Student: The binder, an antibody Fv, covers a patch of helix, strands and loops, mostly toward the target's C-terminal end. The target is a ribonuclease inhibitor-like protein from Megalobrama amblycephala.

Target sequence: MSFNDLQDSGVKLLSDGLKSPNCQLEKLRLCGCKVTDIGCGYLASALRSNPSHLRELDLRGNNLGESGVKMLSDLLNDPNCTLNKFMYVEQ

Starting binder: VH: QVQLRESGPGLVKPSQTLSLTCTVSGDSITRFSTEWNWIRQRPGRGLEWIGYIDRHGDTDYNPSLRSRIAISLETAKNQLSLRLSSVSAADTAIYYCARETLGLSPSYSFWAFDFWGQGTLVTVSS VL: DIQMTQSPSSLSASVGDRVTITCRASHNLTFLLNWYQQKPGKAPKLLIYAASHLTSGVPSRFSGSGSRTDFTLTISSLQPEDFAAYYCQQYWDYPYTFGQGTRLEIK

The predicted pose of the binder on its target:
């Protein structure tokens, strides 16, 4: 699943959907969507609320910052979270 | 310290199922942020990615082979397996298993095949 | 599928030569490209990741450059142990694909 130019406010809306117990999305692509550390916070909260389905998160082409990267990379070592692949590339 | 070792029959007849096992030592196949891959190399040709399995048992396969492939984990034995059905001479190859792990830097993430087994030759011949 | 085209397919060179191998992708990879070295009878080994970063223990005579669709592996002064096959590999998207390989032989 991929989106373009979603920005942090769009990520918040998407994250509200990801929290739903009926959401079984396994792979999410948000490449080049102008996501910042704010959007990373929304995604991290959503994945903690619904940790059993998403396995890959692709945020390449965003400006996440160190804080954004850390919030999401911490999920990779959380035994309650299924996230196994987190992709990002500077700029 | 990490070692991967492929094993299985070296000769398989056409239309049968090729069955291989990869035994991992010095690491756990349930390791976080890791995908366990099968890759093959046909005679006189380059490398071809077959597919992966992760610690949850989730797989993704090369579309060219998807209808014939099954990759599975045997966590109790720290092993993964490859089954390739309905083989032909075109499936003659050296088969490798490889570990793919996430590397992180402040600016980017990357994925690479950082450990490979030594490979096992499977010949498909009548 | 993302097509990876290496050039040349084979190359003869002498110890001390500067060697350049190119890899061209059918899709913009940014810099999500790896290089592998494979010696005869051995499994491939990771040489360079993210187009330009040397794996730990790889000699500094190896370098990688390029971005988007055009990538280059350079060996600045060829040594006897560098005679091998070299493969580029994209990890932008599944299926992962490799270049067809470049065999580097002693002249």
């Amino acid at each position: 699943m991929s989106f373009n130019d979603l920005q942090d406010s769009g990520v918040k809306l998407l994250s509200d959907g990801l929290k739903s117990p009926n959401c079984q999305l396994e792979k999410l692509r948000l490449c080049g969507c102008k996501v910042t550390d704010i959007g990373c916070g929304y995604l991290a909260s959503a994945l903690r609320s619904n940790p059993s389905h998403l396995r890959e998160l692709d945020l390449r082409g965003n400006n996440l910052g160190e804080s954004g990267v850390k919030m999401l990379s911490d999920l990779l070592n959380d035994p309650n979270c299924t996230l196994n692949k987190f992709m990002y590339v500077e700029q | 310290q990490v070692q991967l070792r492929e094993s299985g029959p070296g000769l398989v007849k056409p239309s049968q199922t090729l069955s291989l096992t990869c035994t991992v030592s010095g690491d756990s196949i349930t390791r976080f942020s890791t995908e366990w891959n099968w890759i093959r190399q046909r005679p006189g040709r380059g490398l071809e990615w077959i597919g992966y399995i992760d610690r949850h048992g989730d797989t993704d396969y090369n579309p060219s082979l998807r209808s014939r492939i099954a990759i599975s984990l045997e966590t109790a034995k720290n092993q993964l397996s490859l089954r390739l059905s309905s083989v032909s001479a075109a499936d003659t190859a050296i088969y490798y298993c490889a570990r793919e792990t996430l590397g992180l830097s402040p600016s980017y993430s990357f994925w690479a095949f950082d450990f490979w087994g030594q490979g096992t030759l499977v010949t498909v011949s009548s | 599928d993302i097509q990876m085209t290496q050039s040349p397919s084979s190359l003869s060179a002498s110890v001390g030569d500067r060697v350049t191998i190119t890899c061209r992708a059918s899709h913009n990879l940014t810099f999500l490209l790896n290089w592998y070295q494979q010696k005869p009878g051995k499994a491939p080994k990771l040489l360079i990741y993210a187009a330009s970063h040397l794996t730990s223990g790889v000699p500094s005579r190896f370098s990688g450059s390029g971005s988007r669709t055009d990538f280059t592996l350079t060996i600045s002064s060829l040594q006897p142990e560098d005679f091998a096959a070299y493969y580029c590999q994209q990890y932008w998207d599944y299926p992962y694909t490799f270049g067809q390989g470049t065999r580097l032989e002693i002249k």

Tutor: The structures and binding effects here are computed estimates that only experiments could confirm. Numbering is sequential along each chain; H: and L: mark the binder's heavy and light chains, and unprefixed residues are the target's. Each variant builds on the incumbent, the best design so far.

Student: Does H:p.Glu100Tyr + H:p.Tyr108Val + L:p.Tyr91Ser weaken or strengthen the association? H:Glu100 salt-bridges Lys85, H:Tyr108 has a backbone hydrogen bond to Tyr88 and rests on Val89, and L:Tyr91 grazes Arg60.

Tutor: It weakens it in the prediction, so the start remains the incumbent. No reliable arrangement emerges, leaving loss of the salt bridge or aromatic packing as guesses.

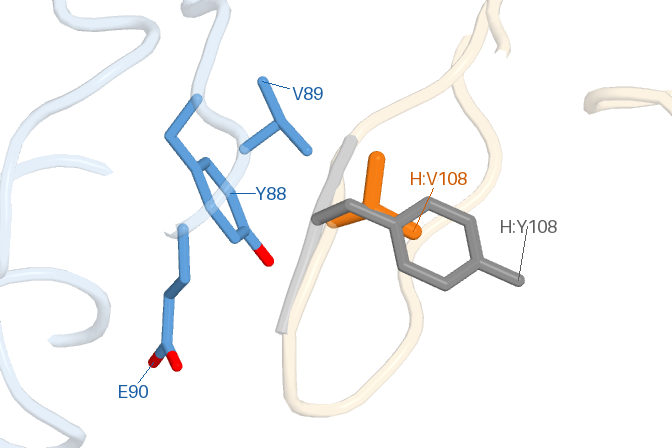
H:p.Tyr108Val beside Tyr88, Val89 and Glu90, with the old side chain gray, the new one orange and target residues blue. Dashes in these pictures mark polar contacts in a single prediction; the text follows the consensus of the predictions, so the two can differ.

Student: Before I order H:p.Phe32His + H:p.Ser33Asp + H:p.Leu104Phe, does it hurt binding? H:Phe32 lies against Asn77 and Pro79, H:Ser33 has a backbone hydrogen bond to Asn84, and H:Leu104 contacts Tyr88.

Tutor: Yes, predicted binding suffers badly. The modelled complex is too uncertain to show which change is responsible.

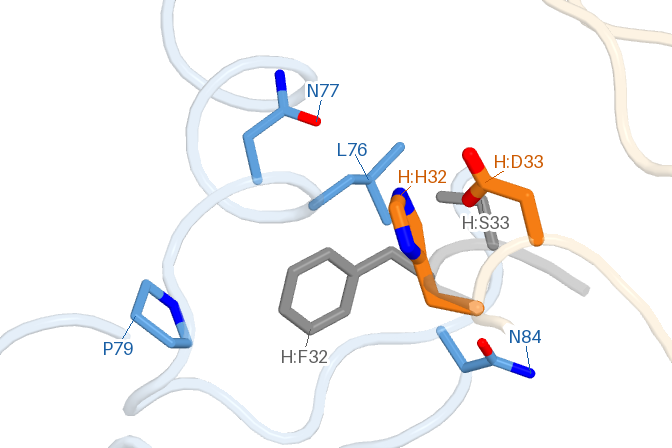
H:p.Phe32His + H:p.Ser33Asp near Leu76, Asn77, Pro79 and Asn84.

Student: Would H:p.Phe32Pro + L:p.Tyr94Glu bind any differently from the incumbent? It replaces that same phenylalanine and a tyrosine hydrogen-bonded to Lys85.

Tutor: Yes, more strongly by computation, and it becomes the incumbent. H:Pro32 only brushes Leu76, Asn77 and Asn84, while L:Glu94 salt-bridges Lys27. That charge pair may help, despite the nearby negative Glu56 and the loss of H:Glu100's bridge to Lys85.

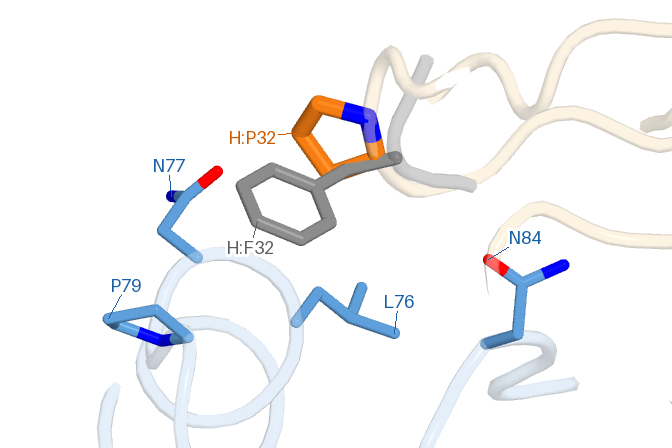
H:p.Phe32Pro near Leu76, Asn77, Pro79 and Asn84.

Student: Which direction does binding move with H:p.Asp60Glu + L:p.Tyr91Arg + L:p.Asp93Tyr? H:Asp60 pairs with Lys27 and Arg55, L:Tyr91 grazes Arg60, and L:Asp93 pairs with Arg29.

Tutor: Nowhere; the prediction stays flat, and the incumbent stands. H:Glu60 keeps only the Lys27 bridge, and L:Arg91 brings positive charge near Lys85. L:Tyr93 packs against and hydrogen-bonds to Arg29, perhaps offsetting those costs.

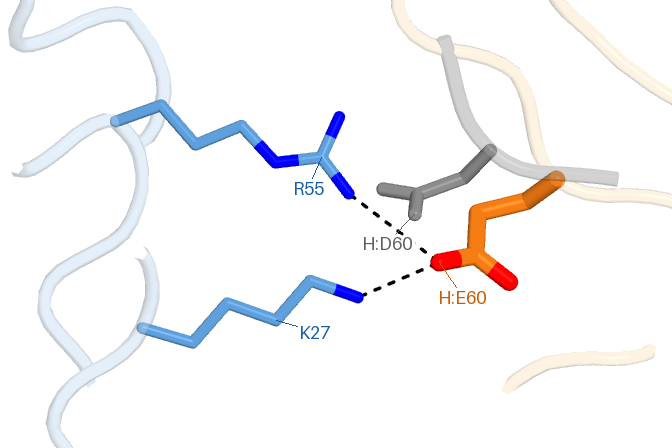
H:p.Asp60Glu with Lys27 and Arg55.

Student: Does H:p.Ser33Arg + H:p.Glu100Leu weaken or strengthen the association? H:Ser33 has its backbone bond to Asn84, while H:Glu100 now lacks a stable partner.

Tutor: It strengthens it, according to the prediction, and both changes carry forward. H:Arg33 keeps the backbone bond and leans on Leu76; H:Leu100 makes no lasting contact. The gain could come from added packing or from removing an unpaired charge.

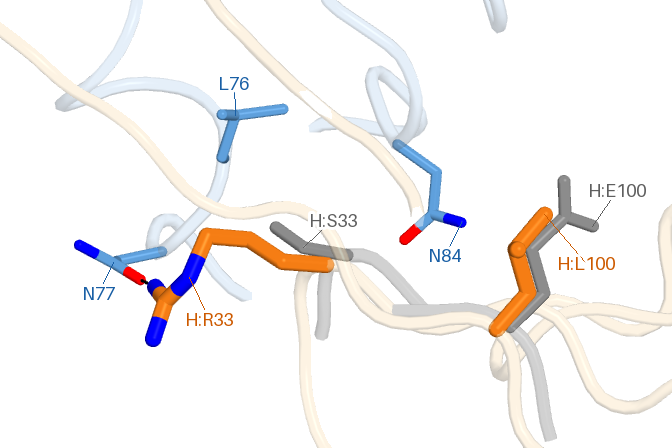
H:p.Ser33Arg + H:p.Glu100Leu with Leu76, Asn77 and Asn84.

Student: Before H:p.Asp54Ser + H:p.Trp111Tyr goes on the order sheet, does it hurt binding? H:Asp54 sits against Asn84, and H:Trp111 against Lys85.

Tutor: No, it is predicted to help, and both changes stay. The new residues preserve those contacts, and H:Tyr111 adds a hydrogen bond to Phe86's backbone, a plausible benefit of its hydroxyl. H:Arg33 also bonds to Ser73's backbone, although two backbone bonds to Asn84 disappear.

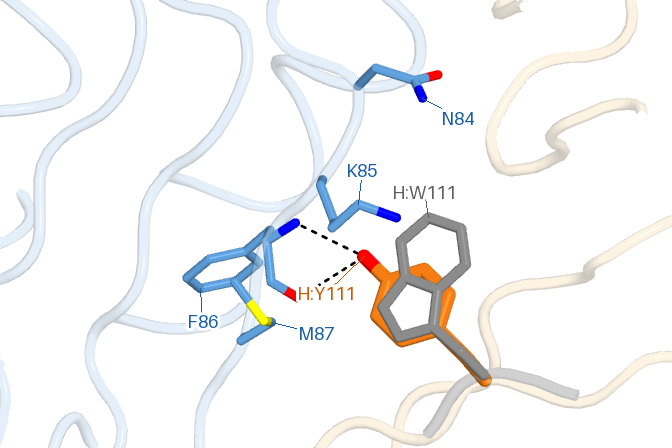
H:p.Trp111Tyr beside Asn84, Lys85, Phe86 and Met87.

Student: Would H:p.Arg33Gly + H:p.Glu35Leu bind any differently? H:Arg33 hydrogen-bonds to Ser73 and Asn77 and leans on Leu76; H:Glu35 bonds to Asn84 and salt-bridges Lys85.

Tutor: No, essentially no differently in the model, so neither is kept. H:Gly33 loses its hold, while H:Leu35 packs against Asn84 and Lys85. That packing and new bonds elsewhere may compensate.

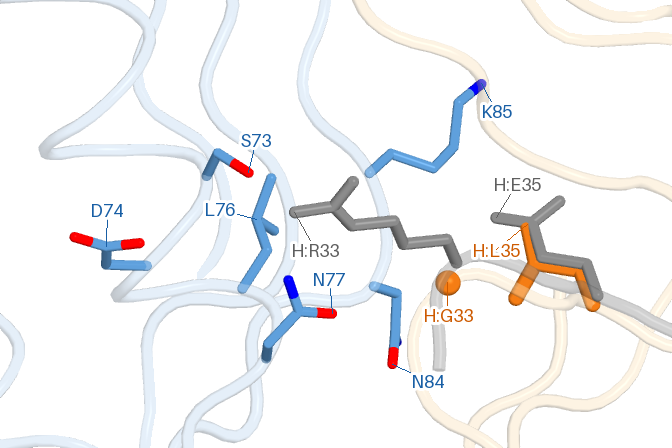
H:p.Arg33Gly + H:p.Glu35Leu with Ser73, Leu76, Asn77, Asn84 and Lys85.

Student: Which way does binding move with H:p.Tyr52Glu + H:p.Asp60Asn? H:Tyr52 skims Arg55, Glu56, Asn84 and Lys85; H:Asp60 bridges Lys27 and Arg55 but lies near Glu56.

Tutor: Computed binding stays level, and the incumbent holds. H:Asn60 hydrogen-bonds to Lys27 and Glu56, while H:Glu52 bridges Lys85 but approaches Glu56. The repulsion seems merely relocated.

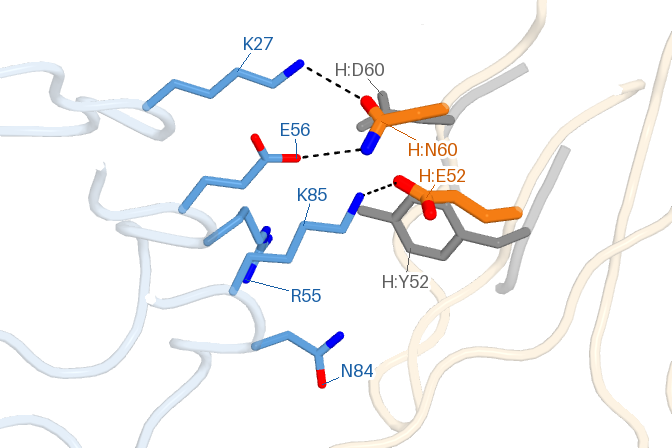
H:p.Tyr52Glu + H:p.Asp60Asn with Lys27, Arg55, Glu56 and Lys85.

Student: Does H:p.Pro32Met + H:p.Leu100Tyr weaken or strengthen the association? H:Pro32 now rests on Asn77, and H:Leu100 just reaches Lys85.

Tutor: It greatly weakens the predicted association. H:Met32 contacts Asn77 and Pro79, but H:Tyr100 finds no stable partner. The bonds from H:Arg33 to Ser73 and H:Glu35 to Asn84 vanish, suggesting that the added bulk displaces neighbours.

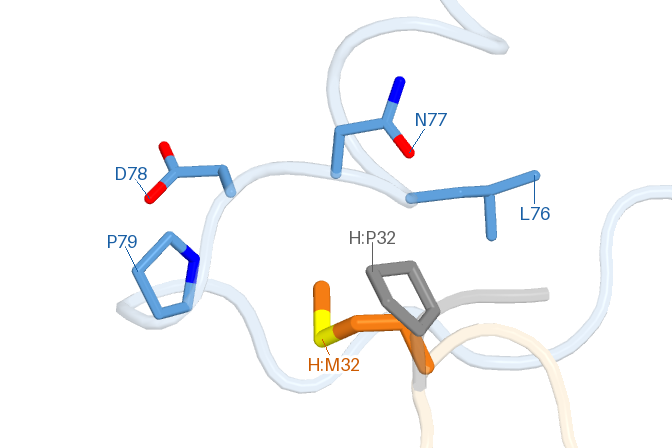
H:p.Pro32Met near Leu76, Asn77, Asp78 and Pro79.

Student: Before I order H:p.Ser54Ile + L:p.Leu32Arg, does it hurt binding? H:Ser54 touches Asn84, and L:Leu32 touches Val89.

Tutor: Yes, computed binding suffers severely, with no trustworthy placement of the binder. Isoleucine might crowd Asn84, or a charged arginine might suit nonpolar Val89 poorly.

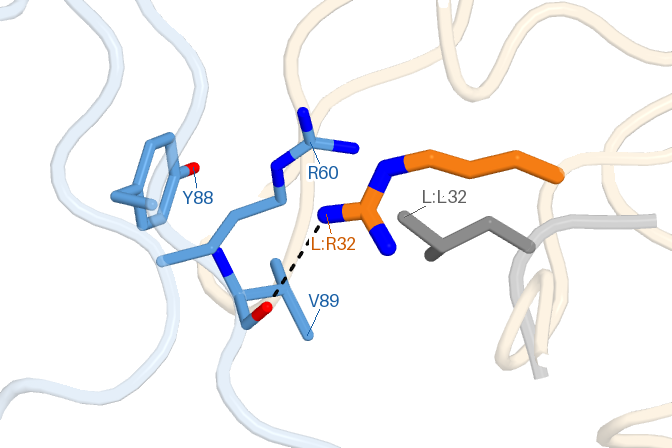
L:p.Leu32Arg with Arg60, Tyr88 and Val89.

Student: Would H:p.Pro32Asn + H:p.Pro106Val + H:p.Tyr111Trp bind differently from the incumbent? The prolines contact Asn77 and Glu66 respectively, while H:Tyr111 engages Lys85 and Phe86's backbone.

Tutor: Yes, more weakly, as modelled. H:Asn32 hydrogen-bonds to Asn77, H:Val106 still meets Glu66, and H:Trp111 keeps only the Lys85 packing. Losing the Phe86 bond and H:Arg33's bonds to Ser73 and Asn77 may explain the decline.

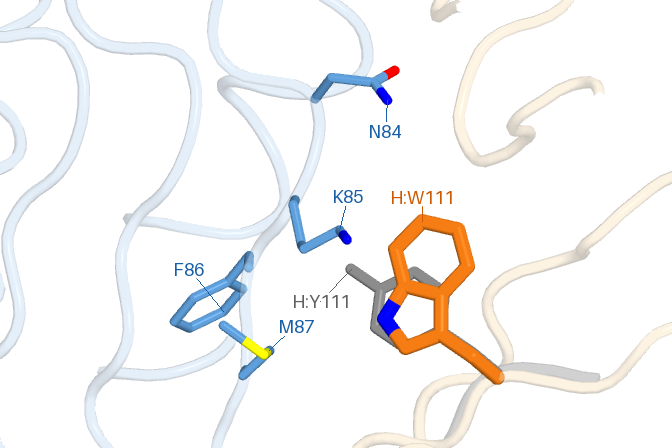
H:p.Tyr111Trp beside Asn84, Lys85, Phe86 and Met87.

Student: Which direction does binding move with H:p.Glu35Phe + H:p.Leu104Ile + L:p.Thr30Ser? H:Glu35 bonds to Asn84 and Lys85, H:Leu104 rests on Tyr88, and L:Thr30 grazes Val89.

Tutor: Upward in the prediction, giving a new incumbent. H:Phe35 lies against Asn84 and Lys85, H:Ile104 meets Ser73, and L:Ser30 still grazes Val89. H:Asp60 loses its salt bridges, but H:Ser54 and H:Asp58 gain hydrogen bonds to Asn84. Packing and polar contacts there may outweigh the lost charge pairs, though no single change is isolated.

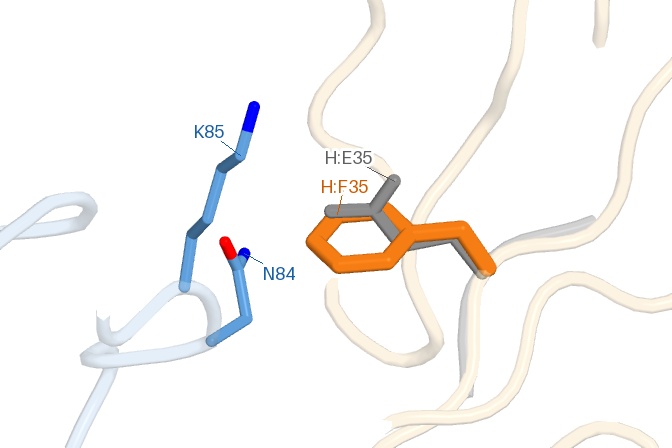
H:p.Glu35Phe beside Asn84 and Lys85.

Student: Does H:p.Asp60Gln + H:p.Ser105Tyr weaken or strengthen the association? H:Asp60 now has no consistent partner, and H:Ser105 skims Val69.

Tutor: It is predicted to do neither, so the incumbent stays. H:Gln60 only brushes Lys27, and H:Tyr105 Val69, probably too lightly to matter.

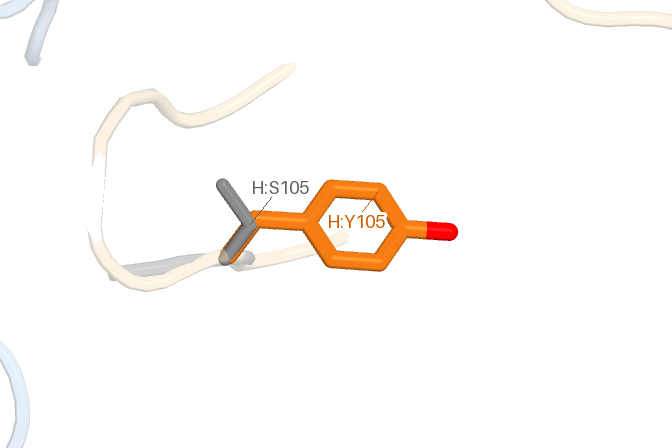
H:p.Ser105Tyr, with no target residue near enough to draw.

Student: Before I order H:p.Arg55Gln + L:p.Trp92Gln, does it hurt binding? H:Arg55 hydrogen-bonds to the backbones of Leu76 and Asp78; L:Trp92 holds Arg60 through packing and a backbone bond.

Tutor: Yes, expected binding suffers. H:Gln55 merely grazes Leu76 and Asn84, and L:Gln92 Arg60 and Met87. Glutamine presumably lacks the reach needed at one site, the broad ring needed at the other, or both.

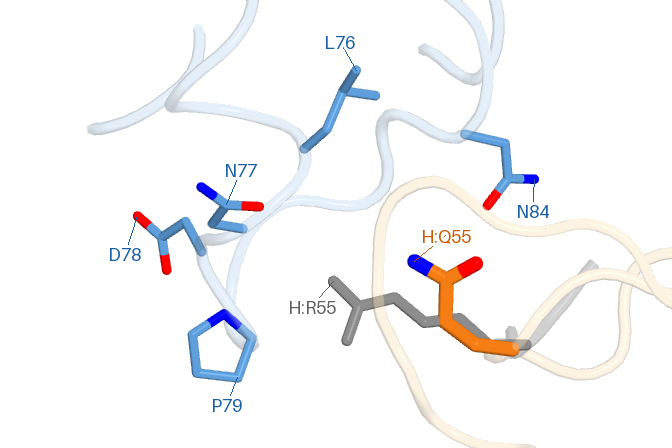
H:p.Arg55Gln near Leu76, Asp78 and Asn84.

Student: Would H:p.Phe35Tyr + H:p.Asp58Phe bind any differently? H:Phe35 covers Asn84 and Lys85; H:Asp58 salt-bridges the target's Arg55 and hydrogen-bonds to Asn84.

Tutor: No, predicted binding is about the same, and neither is kept. H:Tyr35 adds a bond to Asn84's backbone, and H:Phe58 lies against Arg55, Thr82 and Asn84. These gains may balance the lost polar contacts, including H:Ser54's.

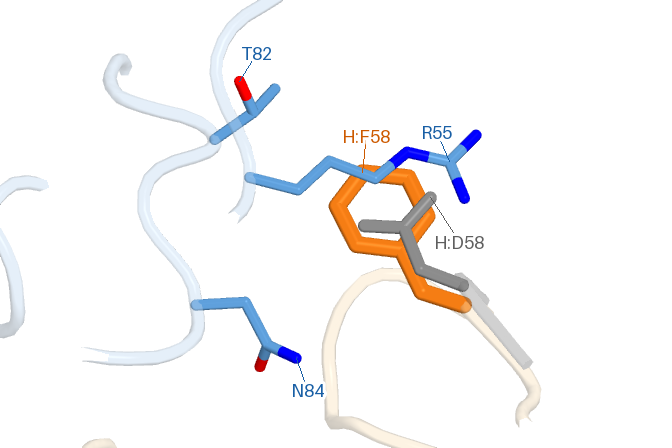
H:p.Asp58Phe with Arg55, Thr82 and Asn84.

Student: Which way does binding move with H:p.Pro106Val + L:p.His53Asn? H:Pro106 contacts Glu66, and L:His53 has no regular target partner.

Tutor: Nowhere; the estimate stays flat and the incumbent remains. H:Val106 preserves the Glu66 contact and L:Asn53 adds none, so the interface appears unaltered.

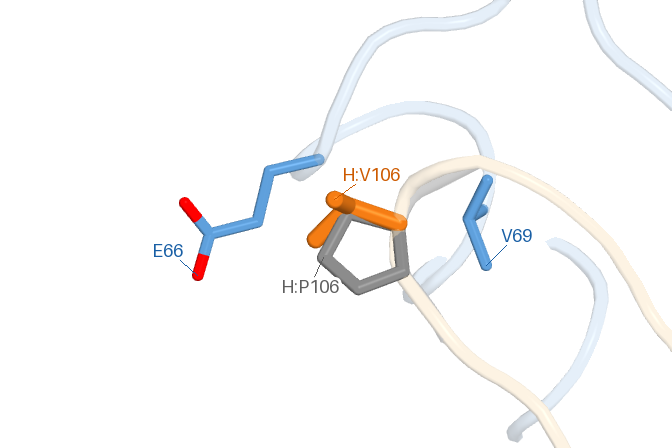
H:p.Pro106Val near Glu66 and Val69.

Student: Does H:p.Thr34Arg + H:p.Pro106Val + H:p.Ala112Thr weaken or strengthen the association? Of the old residues, only H:Pro106 consistently touches the target, at Glu66.

Tutor: It strengthens the modelled association and becomes the incumbent. H:Val106 meets Glu66, while H:Arg34 and H:Thr112 make no lasting contact, so direct contacts do not explain the gain. H:Ile104 and H:Tyr111 newly pack against Phe86, suggesting an indirect adjustment of the loop.

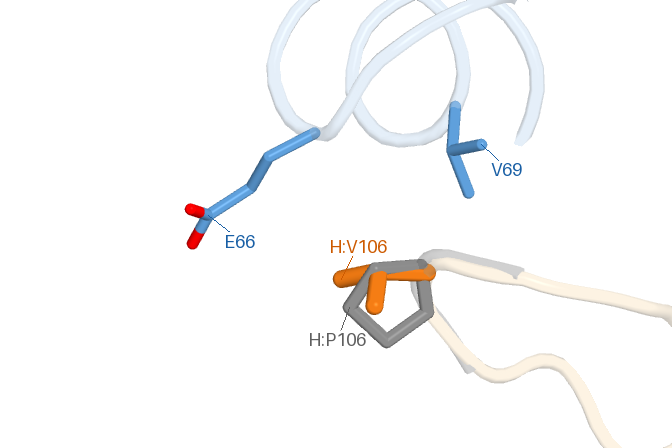
H:p.Pro106Val with Glu66 and Val69.

Student: Which design is best overall?

Tutor: That variant, predicted to bind far better than the start. It carries H:p.Phe32Pro + H:p.Ser33Arg + H:p.Thr34Arg + H:p.Glu35Phe + H:p.Asp54Ser + H:p.Glu100Leu + H:p.Leu104Ile + H:p.Pro106Val + H:p.Trp111Tyr + H:p.Ala112Thr + L:p.Thr30Ser + L:p.Tyr94Glu.

Its sequence: VH: QVQLRESGPGLVKPSQTLSLTCTVSGDSITRPRRFWNWIRQRPGRGLEWIGYISRHGDTDYNPSLRSRIAISLETAKNQLSLRLSSVSAADTAIYYCARLTLGISVSYSFYTFDFWGQGTLVTVSS VL: DIQMTQSPSSLSASVGDRVTITCRASHNLSFLLNWYQQKPGKAPKLLIYAASHLTSGVPSRFSGSGSRTDFTLTISSLQPEDFAAYYCQQYWDEPYTFGQGTRLEIK

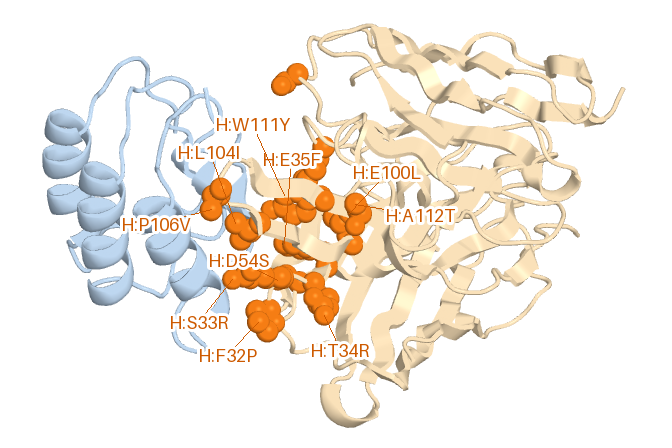
The whole final complex, with the target pale blue, the binder pale orange and side chains that differ from the start as orange spheres.

Student: What does this target want from a binder?

Tutor: The predictions favor a close fit from Asn84 to Glu90. That means a ring at H:35 over Asn84 and Lys85, a small polar residue at H:54, and tyrosine at H:111 bonding to Phe86's backbone. H:Ser107 and H:Ser109 supply backbone pairing, nonpolar L:Phe31 and L:Leu32 cover Val89, and L:Glu94 and L:Tyr96 meet Lys85's charged tip.

Along the helix, they favor proline at H:32, arginines at H:33 and H:55 reaching the target's backbone, and aliphatic residues at H:102 and H:104. Arg60 takes a broad ring at L:92 and an acid at L:93.

They discourage tyrosine at H:100, replacing H:Pro32, isoleucine at H:54 combined with arginine at L:32, and glutamines at H:55 and L:92. Because the changes come in groups, each single-position preference remains an inference.